Engineer: The target is an ArsR-family transcriptional regulator from Micrococcales: MDESFDGAKIYRVLANDTRREILELLREPLKHFDNDKYLGYGLAIEGGICVQDIQRSLNISQSVASTYLKSMQDAGLLLSYRAGRWTYYRRDEKGIGAFSDWVRKTL

The starting binder is a nanobody: EVQLVESGGRLVRTGGSLRLSCAASGFTSSIHVMGWFRQAPGKEREVVAAINLDSGSAWHADFVKGRFTISRDNAKNTVYLQMNSLKPEDTAVYYCAALREVFLSLLPENYDYWGQGTQVTVSS

Co-folded model of the target and the binder:
């Protein structure tokens, strides 16, 4: 568990429908995103999805996507990495699990 | 400063099974992805499978899907390759590799640490 864990912060982040939808899309990347594109870059799609592909899938602006993804990462729900000039996001299953446990215990 | 030691390679018959192990030692908190690669004589090294050590997310090459499974045991700093339904074309030296980055790279040139390899030979 991250020492900076804040269940209330996570709860507020997840109050937004689009941010919850991001988590759902990233649960099944092969279902929602182009695997051949990722293989062409030498990346396993299971390891993360770039901001542009998330933006396009949700039909939202780049600035909204970037802001949402950063806030979800800061809350401990996503992990990011850079490959070349692009930023990729995947679910942080440890952070998501910690939130699930926190909900069980406090609500 | 990470060392990788593969084991488990041997001669098996077609249709047989084999489990390879790769033990990591040294500065193991710095690695986040491990993969298995193979190289047959006269061929280029190719990715077989890779796994994220933190999340357990795994990838397998199409030519081994359904037959090989990568797995991890973080308590032992070890990854495994369970190889079932072995074919003569699986004959190769199998290499373990580790990566300090969190992305599941399929490219050998991105991996930071390599083992010396373990020979797998599949006979008819």
């Amino acid at each position: 568990m991250d020492e900076s864990f804040d269940g209330a912060k996570i709860y507020r982040v997840l109050a937004n429908d689009t941010r919850r939808e991001i988590l759902e899309l990233l649960r099944e990347p092969l279902k929602h995103f182009d695997n051949d594109k990722y293989l062409g870059y030498g990346l396993a799609i299971e390891g993360g999805i770039c901001v542009q592909d998330i933006q396009r899938s949700l039909n939202i602006s780049q600035s909204v996507a970037s802001t949402y993804l950063k806030s979800m990462q800061d809350a401990g729900l996503l992990l990011s990495y850079r490959a070349g000039r692009w930023t990729y996001y995947r679910r942080d299953e440890k952070g998501i699990g910690a939130f699930s446990d926190w909900v069980r215990k406090t609500l | 400063e990470v060392q990788l030691v593969e084991s488990g390679g041997r001669l098996v018959r077609t249709g047989g099974s084999l489990r390879l192990s790769c033990a990591a030692s040294g500065f193991t908190s710095s690695i986040h992805v491990m993969g298995w690669f193979r190289q047959a004589p006269g061929k280029e090294r190719e990715v077989v499978a890779a796994i994220n050590l933190d999340s357990g997310s795994a990838w397998h090459a199409d030519f081994v899907k359904g037959r090989f499974t990568i797995s991890r045991d973080n308590a032992k700093n070890t990854v495994y390759l369970q190889m079932n339904s072995l074919k003569p074309e699986d004959t190769a030296v199998y290499y373990c590799a580790a990566l300090r980055e969190v992305f599941l790279s399929l490219l050998p040139e991105n991996y930071d640490y390599w083992g010396q390899g373990t020979q797998v030979t599949v006979s008819s």

How does it sit on the target?

Analyst: It has no reliable placement. Every structure and binding verdict here is a prediction, with no experiment behind it. Residues are numbered sequentially along each chain, not by an antibody scheme, and each variant is built on the incumbent, the best design so far.

Engineer: Any binding penalty from L104Y, in the binder's CDR3 loop?

Analyst: Yes, a predicted penalty. Neither design settles into a clear pose, so contacts can't explain why tyrosine does worse than leucine.

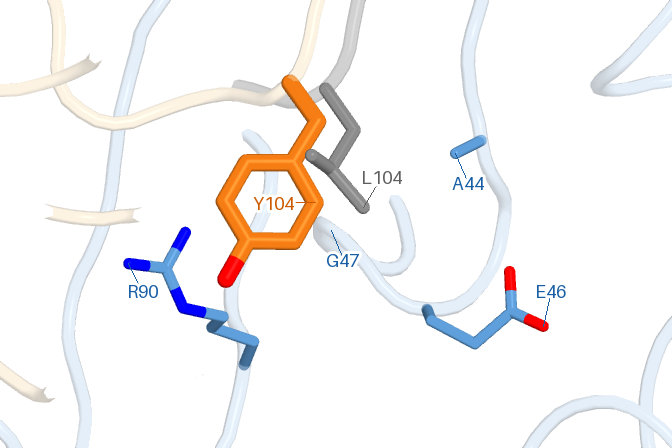
L104Y, with the old side chain in gray, the new one in orange, and target A44, E46, G47 and R90 in blue. Only one of the repeated predictions is pictured each time, with dashes for its possible hydrogen bonds; only those that persist from model to model count as bonds in the text.

Engineer: L107A shortens another CDR3 leucine with no defined partner. Is binding tighter or looser?

Analyst: Looser, as modelled. The pose stays uncertain, so lost hydrophobic contact is only a guess.

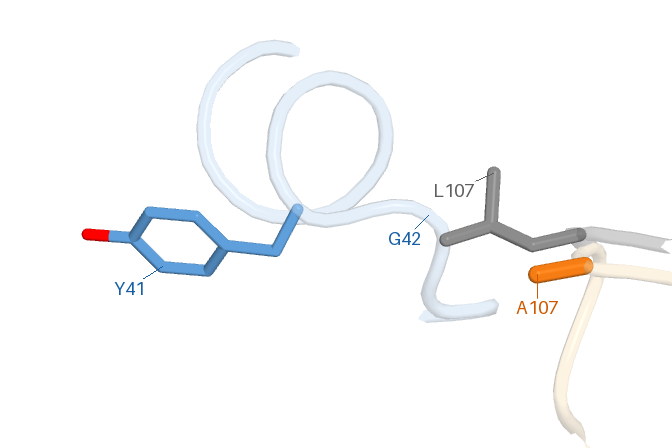
L107A beside target Y41 and G42.

Engineer: L104G removes the side chain at 104, where contacts are also undefined. Does the binder attach better?

Analyst: No, it is predicted to attach less well, and the start remains the incumbent. There is still no pose to read, though glycine may cost packing or make the loop too flexible.

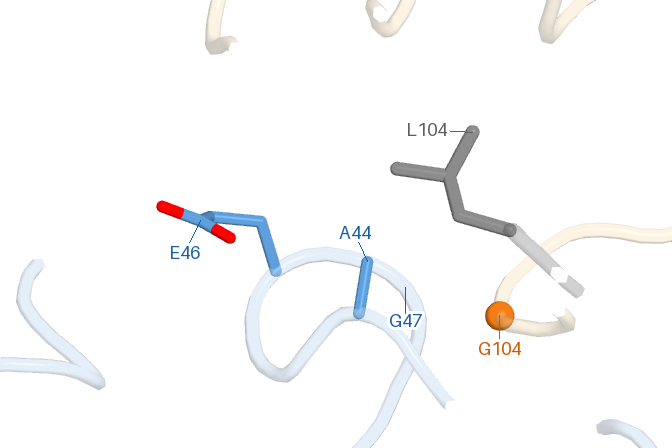
L104G beside target A44, E46 and G47.

Engineer: S55D+V102D puts aspartates into CDR2 and CDR3, replacing residues with no assignable contacts. Any penalty?

Analyst: None; it's a predicted bonus, and this becomes the incumbent. The binder now has a defined pose, with its D55 forming a salt bridge to target R90 and its D102 grazing target S80, Y81 and R90. The charge pairing is a plausible reason, but the swaps arrive together, so neither gets sole credit.

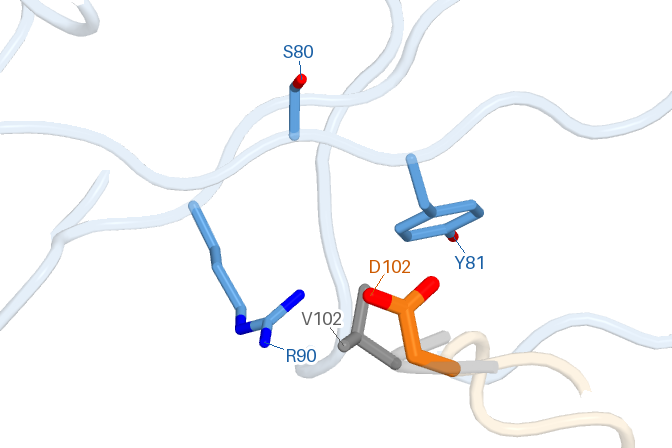
V102D beside target S80, Y81 and R90.

Engineer: Binder N52, in CDR2, brushes target R90, while binder F103, in CDR3, rests against target L43 and Y81. Does N52W+F103R bind more tightly or more loosely?

Analyst: More loosely, by prediction, and the pose becomes uncertain. Tryptophan may be too bulky, or arginine may suit the hydrophobic patch poorly; the pair doesn't separate these possibilities.

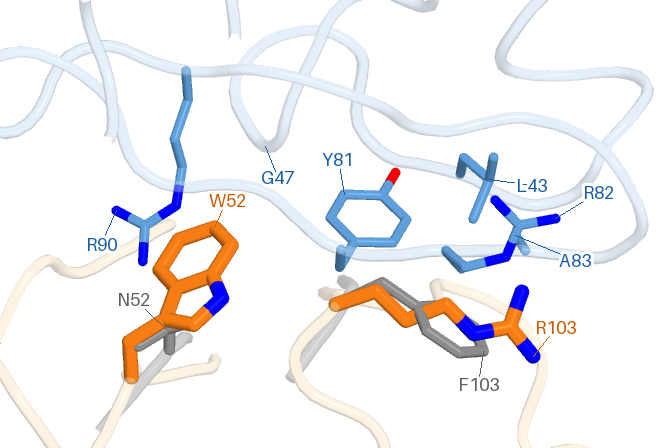
N52W+F103R amid target residues including L43, Y81 and R90.

Engineer: In the incumbent, L104 packs against target A44, and their backbones share a hydrogen bond. Does the binder attach better after L104F?

Analyst: No, less well in the model, with no dependable placement. Along with the tyrosine result, that suggests an aromatic ring fits poorly where the backbones come so close.

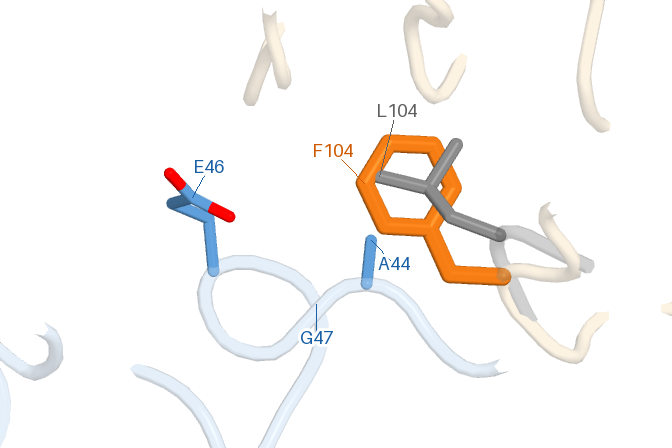
L104F beside target A44, E46 and G47.

Engineer: N52D puts an acid where the binder's asparagine lightly touches target R90. Any penalty?

Analyst: Yes, a computed penalty, and the pose is no longer clear. A nearby arginine doesn't guarantee a salt bridge. With binder D54 and D55 close by, another negative charge may be unwelcome.

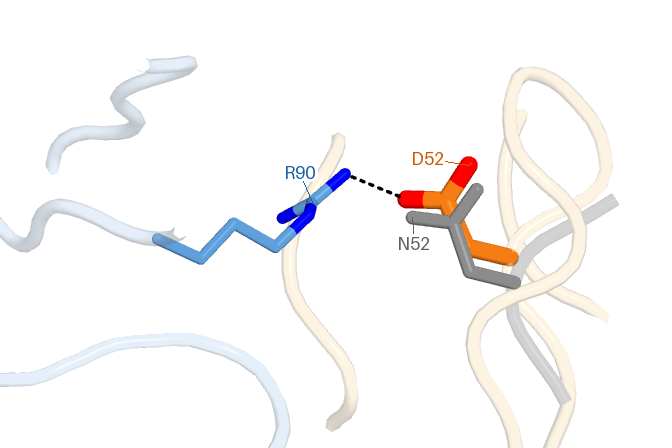
N52D beside target R90.

Engineer: N52I makes that same lightly touching position hydrophobic. Tighter or looser?

Analyst: Tighter, as predicted, so it is the new incumbent. Binder I52 packs against target R90. Elsewhere, binder D54 gains a salt bridge to target K94, and binder L104 gains contact with target E46. Arginine has a hydrocarbon stem as well as a charged tip, which may be why a compact nonpolar neighbour suits it.

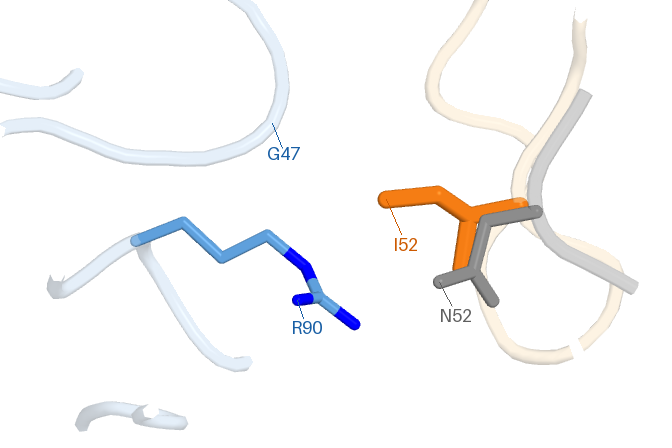
N52I beside target G47 and R90.

Engineer: Binder S57, in CDR2, just reaches target E46. Is attachment better after S57I?

Analyst: Yes, it is predicted to be far better, and this variant takes over as incumbent. Binder I57 now lies against target E46, while binder L104 gives up its contact there. The larger side chain probably covers the glutamate's nonpolar carbons in a way serine can't.

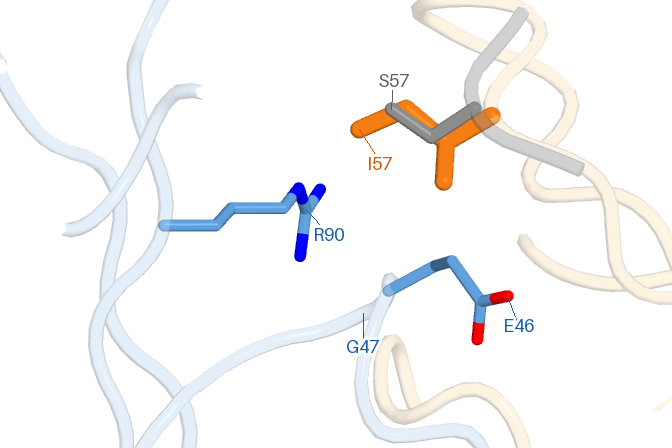
S57I beside target E46, G47 and R90.

Engineer: Binder L104 now nestles against target A44 and G47, keeping its backbone bond to A44. Any penalty from L104E?

Analyst: Yes, a large predicted one, and no trustworthy pose remains. Burying a carboxylate against alanine and glycine would likely strip away its water without supplying a charged partner.

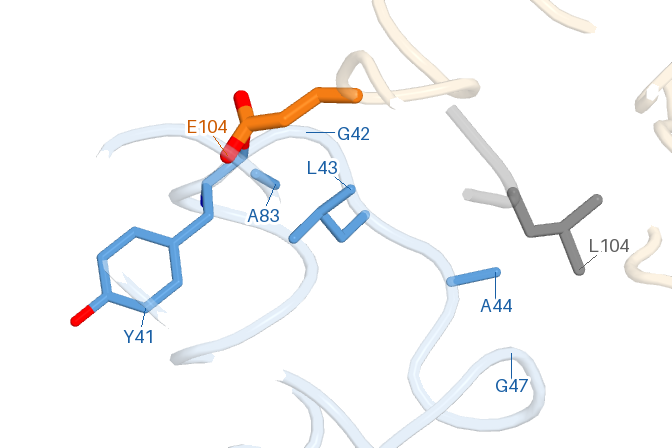
L104E laid onto the earlier design's pose, near target L43, A44 and G47.

Engineer: F103L+L104V shrinks both the binder residue on target L43 and Y81 and the one on target A44 and G47. Tighter or looser?

Analyst: Looser, in the prediction. Binder L103 keeps target L43 and Y81 and adds A83 and Y88. Binder V104 keeps its bond and packing with target A44 but loses G47. Touching more residues needn't mean fitting better: the missing ring, valine's shorter reach, or both could be responsible.

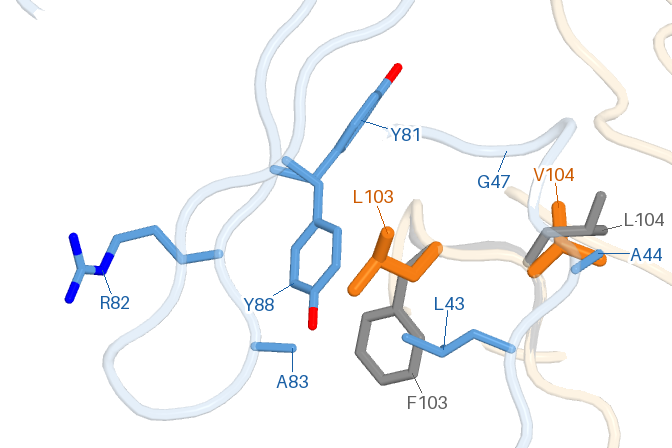
F103L+L104V amid target L43, A44, G47, Y81, A83 and Y88.

Engineer: Binder D54 has that salt bridge to target K94. Does the binder attach better after D54E?

Analyst: No, about as before by prediction, so the incumbent keeps D54. The glutamate makes no lasting contact with the target, which suggests the bridge contributes little, as is common for charge pairs exposed to water.

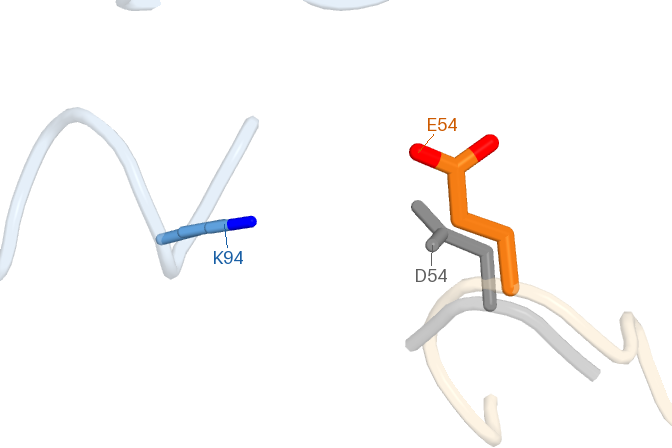
D54E beside target K94.

Engineer: Binder S105, in CDR3, skims target G42. Any penalty from S105V?

Analyst: Yes, a modelled penalty. Valine only grazes target G42 and L43, so the contacts don't explain it. Branching near the backbone may disturb the loop's shape.

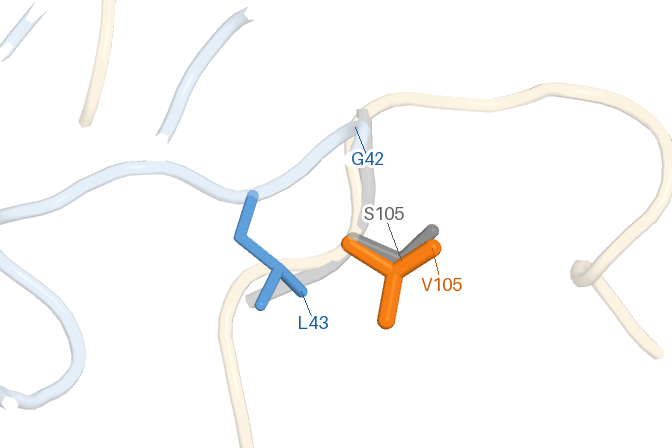
S105V beside target G42 and L43.

Engineer: S105T+L106K changes that serine along with binder L106, which packs against target G42, L43 and A44 and shares a backbone hydrogen bond with G42. Tighter or looser?

Analyst: Far looser, as computed, with no settled pose. Lysine brings charge to a nonpolar contact, while threonine branches much as valine does. Either or both may do the damage.

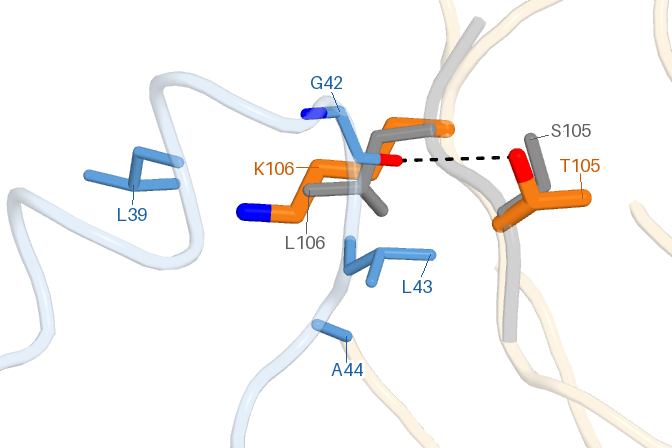
S105T+L106K amid target L39, G42, L43 and A44.

Engineer: Binder L107 rests on target G42. Is attachment better after L107H?

Analyst: No, it is expected to be worse. Histidine still lies on target G42, and binder D102 even gains a backbone hydrogen bond to target R90, so the contacts give no clear cause. Since alanine also loses here, a sizeable hydrophobic side chain may matter.

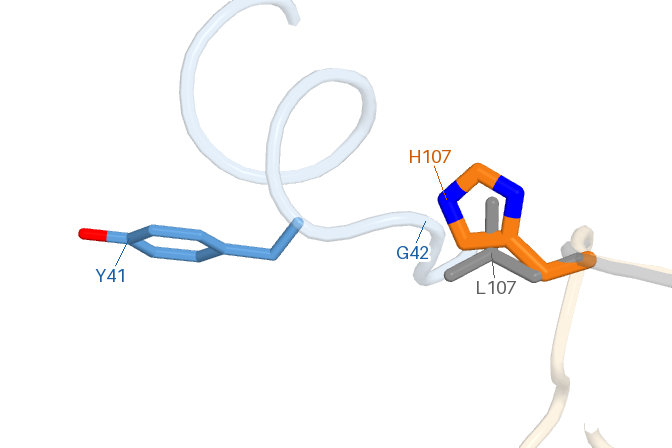
L107H beside target Y41 and G42.

Engineer: L104K puts a positive charge in place of the leucine on target A44 and G47. Any penalty?

Analyst: Yes, a large one in the model, and the placement becomes unreliable. Both charges fare badly here, which points to the cost of burying a charge of either sign.

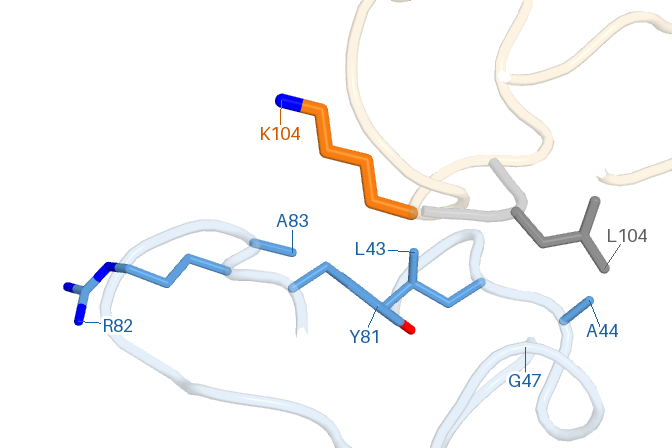
L104K laid onto the earlier design's pose, near target L43, A44, G47 and Y81.

Engineer: Which design ranks best overall?

Analyst: The one carrying N52I+S55D+S57I+V102D: EVQLVESGGRLVRTGGSLRLSCAASGFTSSIHVMGWFRQAPGKEREVVAAIILDDGIAWHADFVKGRFTISRDNAKNTVYLQMNSLKPEDTAVYYCAALREDFLSLLPENYDYWGQGTQVTVSS

It is predicted to bind far better than the start, though confidence in its interface is only moderate.

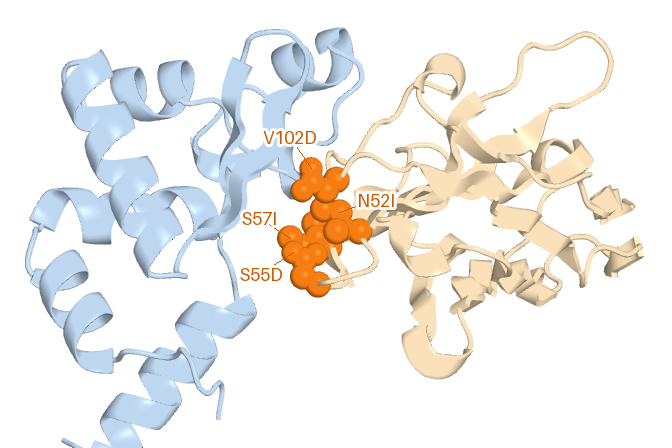
The whole final complex, with the target in pale blue, the binder in pale orange, and side chains that differ from the start as orange spheres.

Engineer: What does this target want from a binder?

Analyst: In CDR2, the predictions favor isoleucines at 52 and 57, packed against target R90 and E46, so even charged target residues can reward nonpolar partners. Binder D55 supplies an opposite charge for R90, although its benefit is never separated from that of binder D102. Binder W59 rests on target L39 and A44 but is never varied, and binder position 54 accepts either acid.

In CDR3, they favor a hydrophobic stretch along the target's G42 to A44 loop. Binder F103 covers target L43 and Y81, binder L104 and L106 combine packing with backbone hydrogen bonds to target A44 and G42, and binder L107 rests on G42. The case for leucine at 104 is the strongest, while the evidence at 103 and 106 comes only from paired swaps.

On the binder, the predictions argue against charge at 104 above all, and also against aromatic rings or glycine there, aspartate at 52, branching in place of serine at 105, and alanine or histidine at 107.